Client: The target is an excisionase family DNA binding domain protein from Actinomycetes.

Its sequence is: MTIAHPNTAQRPGDPRAAAPRQAERLMTPGQVAALFNVNPKTVTRWAGAGLLGSVRTPGGHRRFRASEVFALLNQNTTQ

The starting antibody Fv is: VH: QVQLVQSGAEVKKPGSSVKVSCKASGGTFSKSFFNWVRQAPGQGLEWMGGIFPLTGGRNYAQKFQGRVTITADKSTSTAYMELSSLRSEDTAVYYCARGLDEDYVPFFTMIVWGQGTTVTVSS VL: QSVLTQPPSASGTPGQRVTISCSGSSSNIGELSVNWYQQLPGTAPKLLIYDNNERPSGVPDRFSGSKSGTSASLAISGLQSEDEADYYCAAWDDDILGWVFGGGIKLTVL

Here is the predicted structure of the unmutated complex.
Amino acid sequence: MTIAHPNTAQRPGDPRAAAPRQAERLMTPGQVAALFNVNPKTVTRWAGAGLLGSVRTPGGHRRFRASEVFALLNQNTTQ
Amino acid sequence: QVQLVQSGAEVKKPGSSVKVSCKASGGTFSKSFFNWVRQAPGQGLEWMGGIFPLTGGRNYAQKFQGRVTITADKSTSTAYMELSSLRSEDTAVYYCARGLDEDYVPFFTMIVWGQGTTVTVSS
Amino acid sequence: QSVLTQPPSASGTPGQRVTISCSGSSSNIGELSVNWYQQLPGTAPKLLIYDNNERPSGVPDRFSGSKSGTSASLAISGLQSEDEADYYCAAWDDDILGWVFGGGIKLTVL
């Protein structure tokens, strides 16, 4: 007995690039702040306190992985 | 497929307000950053502000701070931009534009654009 | 005045390669990705290039983007009459906390 799994999980008409390569999506403190409706300084304090993981550019600027930012948004907000 | 459909053209008098709607379909509404961009006749694109409906987080361009209000209604998947104290210089086509939500960084990129709403401010 | 600087116009003939420039600052192009938009007369802008050099599905590979320092370029090879349009660069600016655009460049195909 085979359980049919409908192949309907395709993403809606996504116009993103056809290239299969995925670049890591990074966000600035200002971009993260816009999503959370807070000051960019608050986002920087979260990173220093370990509440949100960050990386640094060669110029020393903090960046945040979009996947981690989105995971935090989903944990802290109800849909 | 993701689509944005805007409300119809408006003719307004100076000093009044206009509220333009942008109804989204075909994607997740709450997890995308919605932008408002205007274009006066013969002029370039000018970003006015945007909103992230999930949190209500919003930013406004300094030029419009105090005159623009951007809101979102998750229950109808509709974003709104209201511009008050209208002047003739506010005559423009007003666009909404959004990103995508499927592990793509949705608020960075204005990927999907509405058809535009012409607002004419004349005495 | 636009925050990003573009020349007001450019021209080319069919089959040629043209390059359209965009200049910004460290708070935008220097640290953030550049997008390019094509706008045909009477239509909404269309995303042409994102993340400096990525093409959305349906954009021909004769369009290419690049970035160096605080400047970006859009190159169009094999120029066609249908490429006659206005072209805008755009980037997020982390000081303004929003998007900034170039003034647009009108490309004429002779």

Consultant: However plausible they seem, the structures and binding effects here are all computed, not measured.

Client: Numbering sequentially along each chain, what happens with heavy F108T and light L32Y together?

Consultant: That design is predicted to bind far worse. At the start, heavy F108 rests against target M27 and Q31, and light L32 against target T28. After the swaps, no reliable pose emerges. Losing the ring may leave a gap, or tyrosine may crowd its neighbors, but I can't separate the effects. The starting design remains the incumbent.

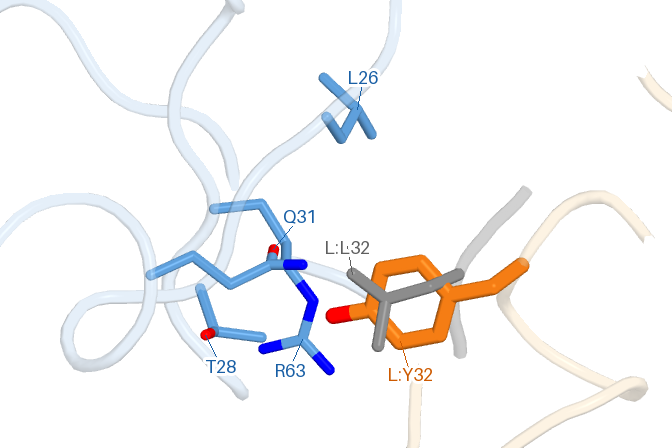
Light L32Y is shown near target T28, Q31 and R63, with the old side chain gray, the new one orange and target residues blue. Here and below, any dashes link polar atoms that lie close in one sampled model; the text goes by what most predictions agree on, which may be fewer bonds.

Client: What about heavy K31I?

Consultant: The predicted effect is negative, so it is dropped. The lysine hydrogen bonds to target N74, which an isoleucine side chain cannot do. That may explain the loss, though the new complex is too uncertain to inspect.

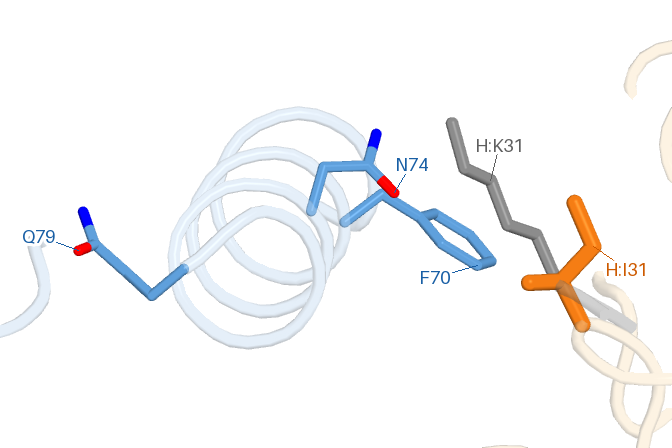
Heavy K31I is shown with target F70, N74 and Q79.

Client: And a larger ring, with heavy F108W?

Consultant: Predicted binding is about the same. Phenylalanine touches target M27 and Q31, while tryptophan meets Q31, A34 and L35 in a shifted pose. Heavy Y104 also reaches target Q22, and heavy P106 reaches target R25. The site seems to accommodate either ring, and the incumbent keeps phenylalanine.

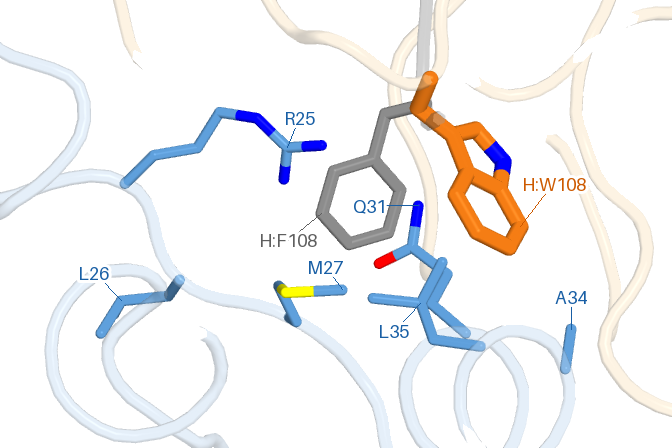
Heavy F108W appears among target M27, Q31, A34 and L35.

Client: How does heavy L54K fare with heavy F107R?

Consultant: The pair is predicted to destabilize the complex and is set aside. Heavy L54 lies against target T77, and heavy F107 against target M27 and L35. The new design has no dependable pose. Positive charges may suit these packing sites poorly, but neither swap can be blamed individually.

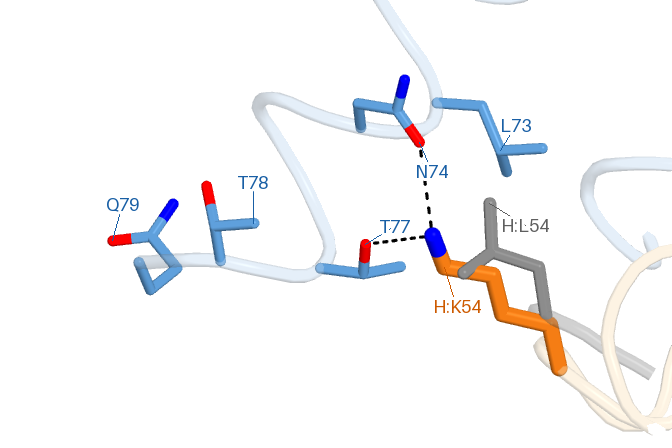
Heavy L54K is drawn beside target L73, N74 and T77.

Client: What does heavy F52S do?

Consultant: It is predicted to diminish binding sharply. This CDR-H2 ring sits on target L35 and L73, a hydrophobic patch. Serine is small and polar, so it probably leaves those leucines uncovered, although there is no trustworthy structure to confirm that. Phenylalanine stays.

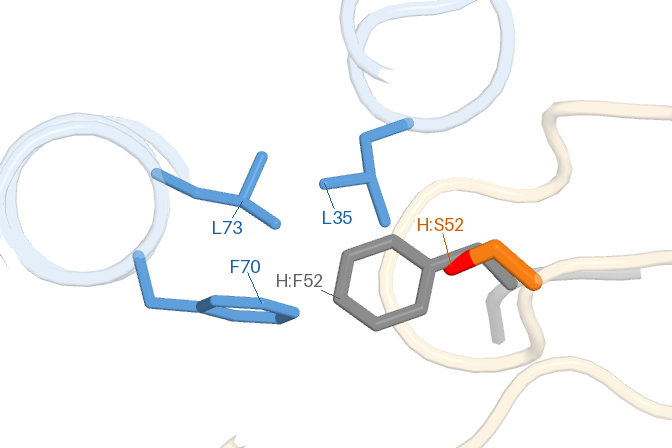
Heavy F52S is shown with target L35, F70 and L73.

Client: And heavy F107T on its own?

Consultant: The predicted effect is roughly neutral. The ring's contacts with target M27 and L35 give way to threonine against target F70. The binder shifts, and heavy I111 meets target I3. These new contacts may offset the old ones, but the incumbent stands.

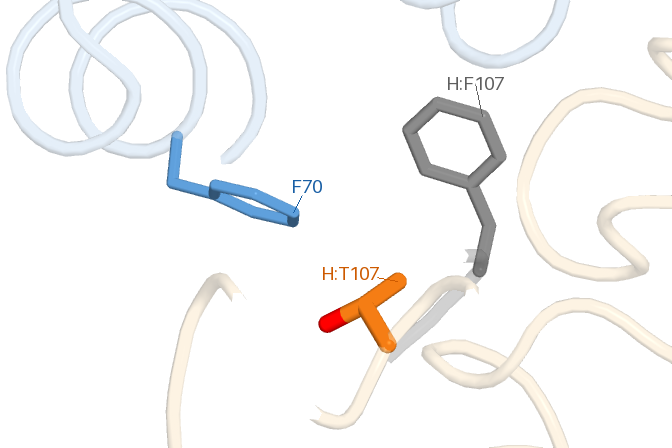
Heavy F107T appears near target F70, with the old binder laid onto the new pose.

Client: What comes of light E31Y?

Consultant: This design is predicted to bind better and becomes the incumbent. Glutamate touches target H61 and forms a salt bridge with target R63. Tyrosine gives up the charge pairing, keeps the backbone hydrogen bond to R63, and lies against target T28, H61 and R63. As the pose adjusts, heavy F108 reaches target A34 and light D94 hydrogen bonds to the backbone of target G30. Broader packing plausibly outweighs the salt bridge in this setting.

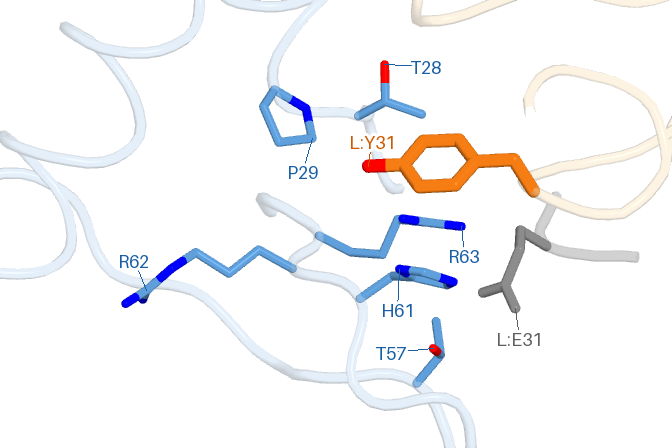
Light E31Y is shown among target T28, H61 and R63.

Client: From there, how does heavy N59D do?

Consultant: It is computed to be strongly unfavorable, so asparagine stays. Heavy N59 only grazes target A34, and the aspartate design cannot be placed reliably. The added charge might be costly, but so faint a contact doesn't explain so large an effect.

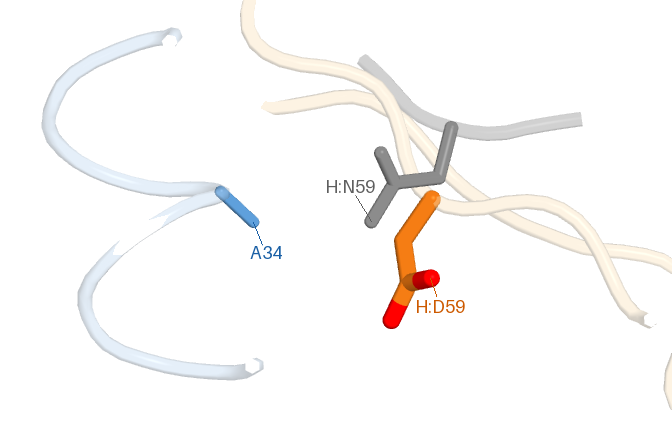
Heavy N59D is drawn with target A34.

Client: What about light D51L?

Consultant: That is predicted to bind worse and isn't kept. The aspartate pairs with target R25 in the starting design but has no consistent partner in the incumbent. Leucine touches target E24 in a shifted pose. A hydrophobic group may be a poor match for this charged stretch, though the contacts don't settle it.

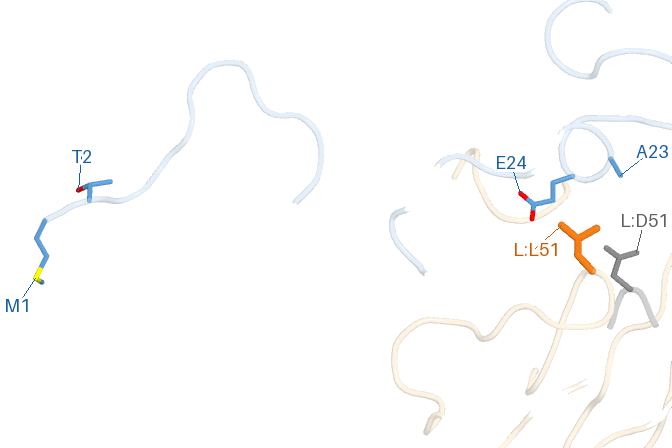
Light D51L appears near target A23 and E24.

Client: And heavy F52R?

Consultant: The predicted effect is strongly negative, and the incumbent holds. The ring's packing against target L35 and L73 is replaced by no clear arrangement. Arginine is large but charged. Taken with the serine result, this suggests that the patch needs hydrophobic cover and that size alone won't do.

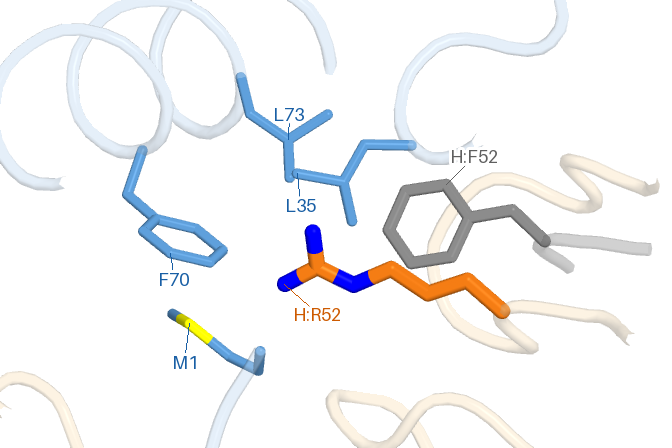
Heavy F52R is shown with target L35, F70 and L73.

Client: What happens with light L97D?

Consultant: The swap is predicted to stabilize the complex, giving a new incumbent. Leucine touches target G30 and P40, whereas aspartate touches only G30, and the binder repositions. The backbone of heavy T55 now hydrogen bonds to target N37, heavy D103 pairs backbone to backbone with target Q22, and heavy Y104 hydrogen bonds to target R21. Meanwhile heavy K31, L54 and F107 let go of target N74, T77 and M27, respectively. The benefit may come from those distant polar contacts more than from the aspartate's own.

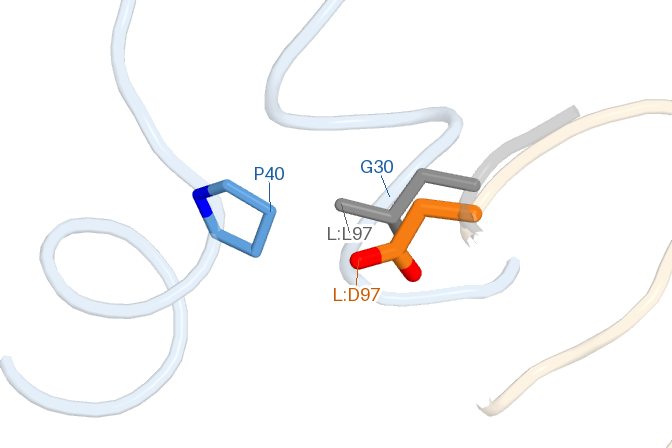
Light L97D appears with target G30 and P40, with the old binder laid onto the new pose.

Client: How about heavy P106Y with heavy F108T?

Consultant: Together they are predicted to diminish binding greatly, and neither is kept. In CDR-H3, heavy P106 leans on target R25, and heavy F108 on target Q31 and L35. The altered loop yields no credible pose. Both designs containing heavy F108T fare badly, which casts suspicion on it, but each includes another swap.

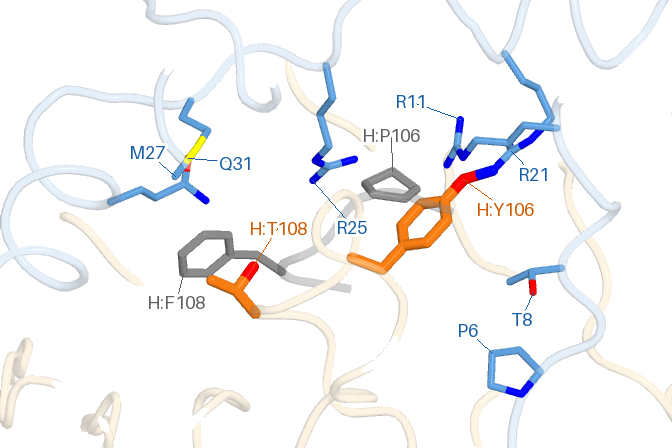
Heavy P106Y and F108T are drawn with target R21, R25, M27 and Q31.

Client: And heavy P106L alone?

Consultant: It is predicted to bind far worse, so proline stays. Leucine loses the contact with target R25 and finds no lasting replacement. In the shifted pose, heavy L54 meets target T77 and heavy Y104 meets target A66 and S67, but the polar links from heavy D103 and Y104 to the target's R21 and Q22 stretch disappear. Proline's rigid ring probably helps hold the loop in shape.

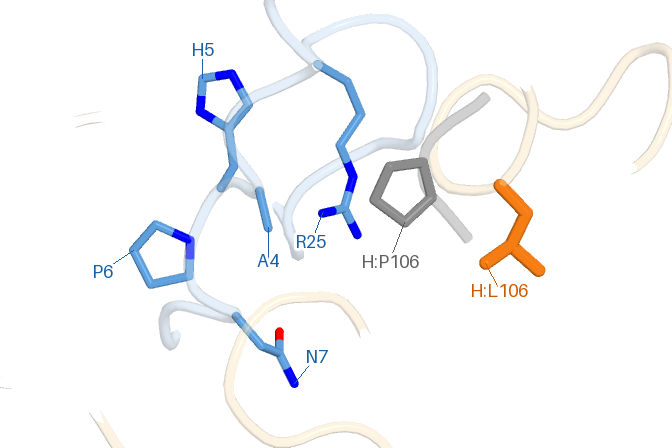
Heavy P106L is shown near target H5, P6 and R25.

Client: What do heavy T55S and light W92N do together?

Consultant: They are computed to be very unfavorable and are dropped. Serine keeps threonine's hydrogen bonds to target L35 and N37 and adds one to the backbone of target A34, but stops packing against L35. Light W92 hydrogen bonds to target T28 and covers target Q31, while asparagine only hydrogen bonds to Q31. As the pose moves, heavy F108 gains target M27 and light D97 gains target T28, but the links to target R21 and Q22 break. Lost packing may matter, though I can't assign it to one swap.

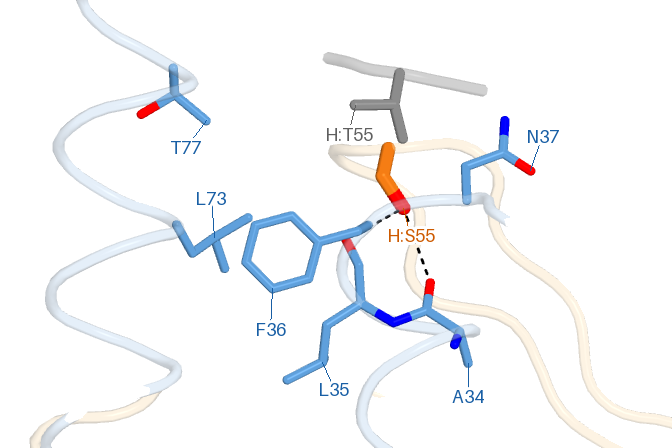
Heavy T55S appears among target A34, L35 and N37.

Client: What about light Y31I with light D51E?

Consultant: The predicted effect is negative, leaving the incumbent in place. Light Y31 now lies along target T57, P58 and G59 and hydrogen bonds to the G59 backbone, whereas isoleucine touches only target H61. Either acid at light 51 forms a salt bridge with target R25. Heavy D103 and Y104 also lose target R21 as the binder shifts. The larger local change is at light 31, but its effect isn't isolated.

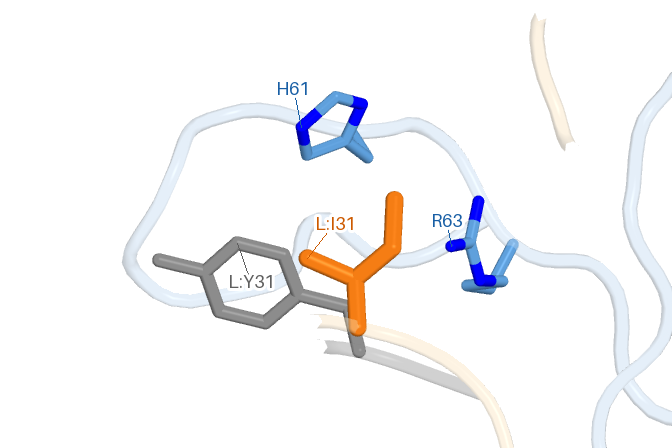
Light Y31I is shown with target H61 and R63, with the old binder laid onto the new pose.

Client: How does heavy R58K compare?

Consultant: Predicted binding is essentially unchanged. Although the pose moves, both residues merely brush target A34 and N37. Exchanging one positive side chain for another at the rim seems to matter little, and the incumbent keeps arginine.

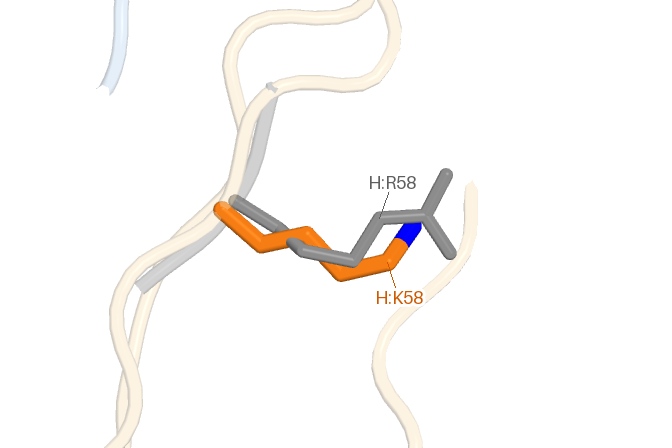
Heavy R58K is shown with no target residue close enough to draw.

Client: And light N53L?

Consultant: It is computed to be about neutral and isn't carried forward. Asparagine skims target Q10, and leucine has no regular partner. The shifted pose brings heavy F107 against target M27, light Y50 against target P6 and light P56 against target I3, so extra contacts need not mean better predicted binding.

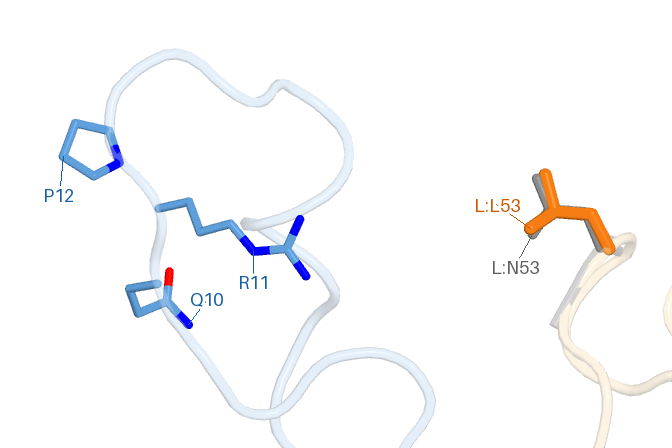
Light N53L appears near target Q10, R11 and P12.

Client: What happens with heavy K31R and light Y31E?

Consultant: The pair is predicted to boost binding and gives the new incumbent. Heavy K31 has no stable contact beforehand, while arginine hydrogen bonds to target N74. Light 31 returns to glutamate, which gives up tyrosine's packing against target P58 and G59 but keeps the T57 contact and the G59 backbone bond. It adds hydrogen bonds to target T57 and H61 and a salt bridge with target R63. In the new pose, heavy E102 meets target F70 and heavy F108 meets target M27, while the links to target R21 and Q22 go. Since tyrosine is favored over glutamate in the starting background, the preference may depend on context, or arginine may supply the gain.

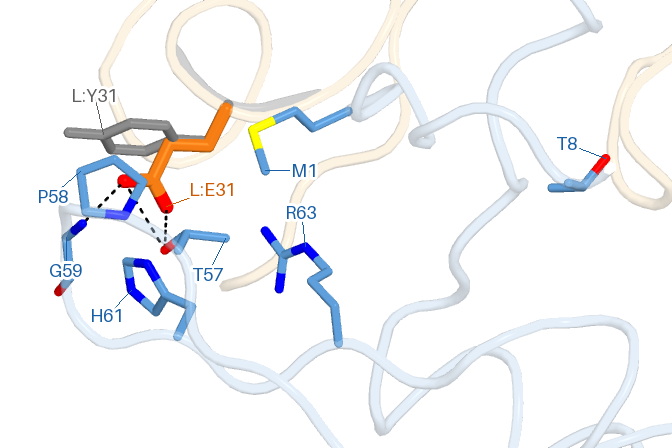
Light Y31E is drawn among target T57, P58, G59, H61 and R63.

Client: Which design is best overall?

Consultant: This incumbent, which is predicted to bind far better than the start. With light 31 back to glutamate, it differs only by heavy K31R and light L97D.

Its sequence is: VH: QVQLVQSGAEVKKPGSSVKVSCKASGGTFSRSFFNWVRQAPGQGLEWMGGIFPLTGGRNYAQKFQGRVTITADKSTSTAYMELSSLRSEDTAVYYCARGLDEDYVPFFTMIVWGQGTTVTVSS VL: QSVLTQPPSASGTPGQRVTISCSGSSSNIGELSVNWYQQLPGTAPKLLIYDNNERPSGVPDRFSGSKSGTSASLAISGLQSEDEADYYCAAWDDDIDGWVFGGGIKLTVL

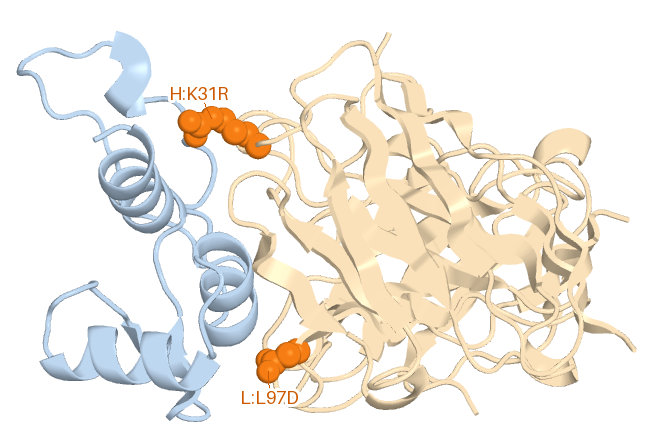
The whole complex shows the target in pale blue and the binder in pale orange, with heavy K31R and light L97D as orange spheres.

Client: So what does this target want from a binder?

Consultant: The predictions favor a hydrophobic center, with heavy F52 on target L35 and L73, and an aromatic ring at heavy 108 over target Q31 and L35. Heavy F107 covers target M27, L35 and F70, though threonine is tolerated there. Proline is preferred at heavy 106, beside target R25. Heavy T55 on target L35, and light L32 and W92 around target T28, look worth keeping, although that evidence comes from paired swaps.

Around the center, they favor a long hydrogen bond donor at heavy 31 for target N74, aspartate over leucine at light 97, and glutamate or tyrosine at light 31 for the target's T57 to R63 stretch. In the best design, light E31 and D94 both pair with target R63. They argue against small polar or charged replacements for heavy F52, aspartate at heavy 59, isoleucine at heavy 31, and leucine at heavy 106 or light 51.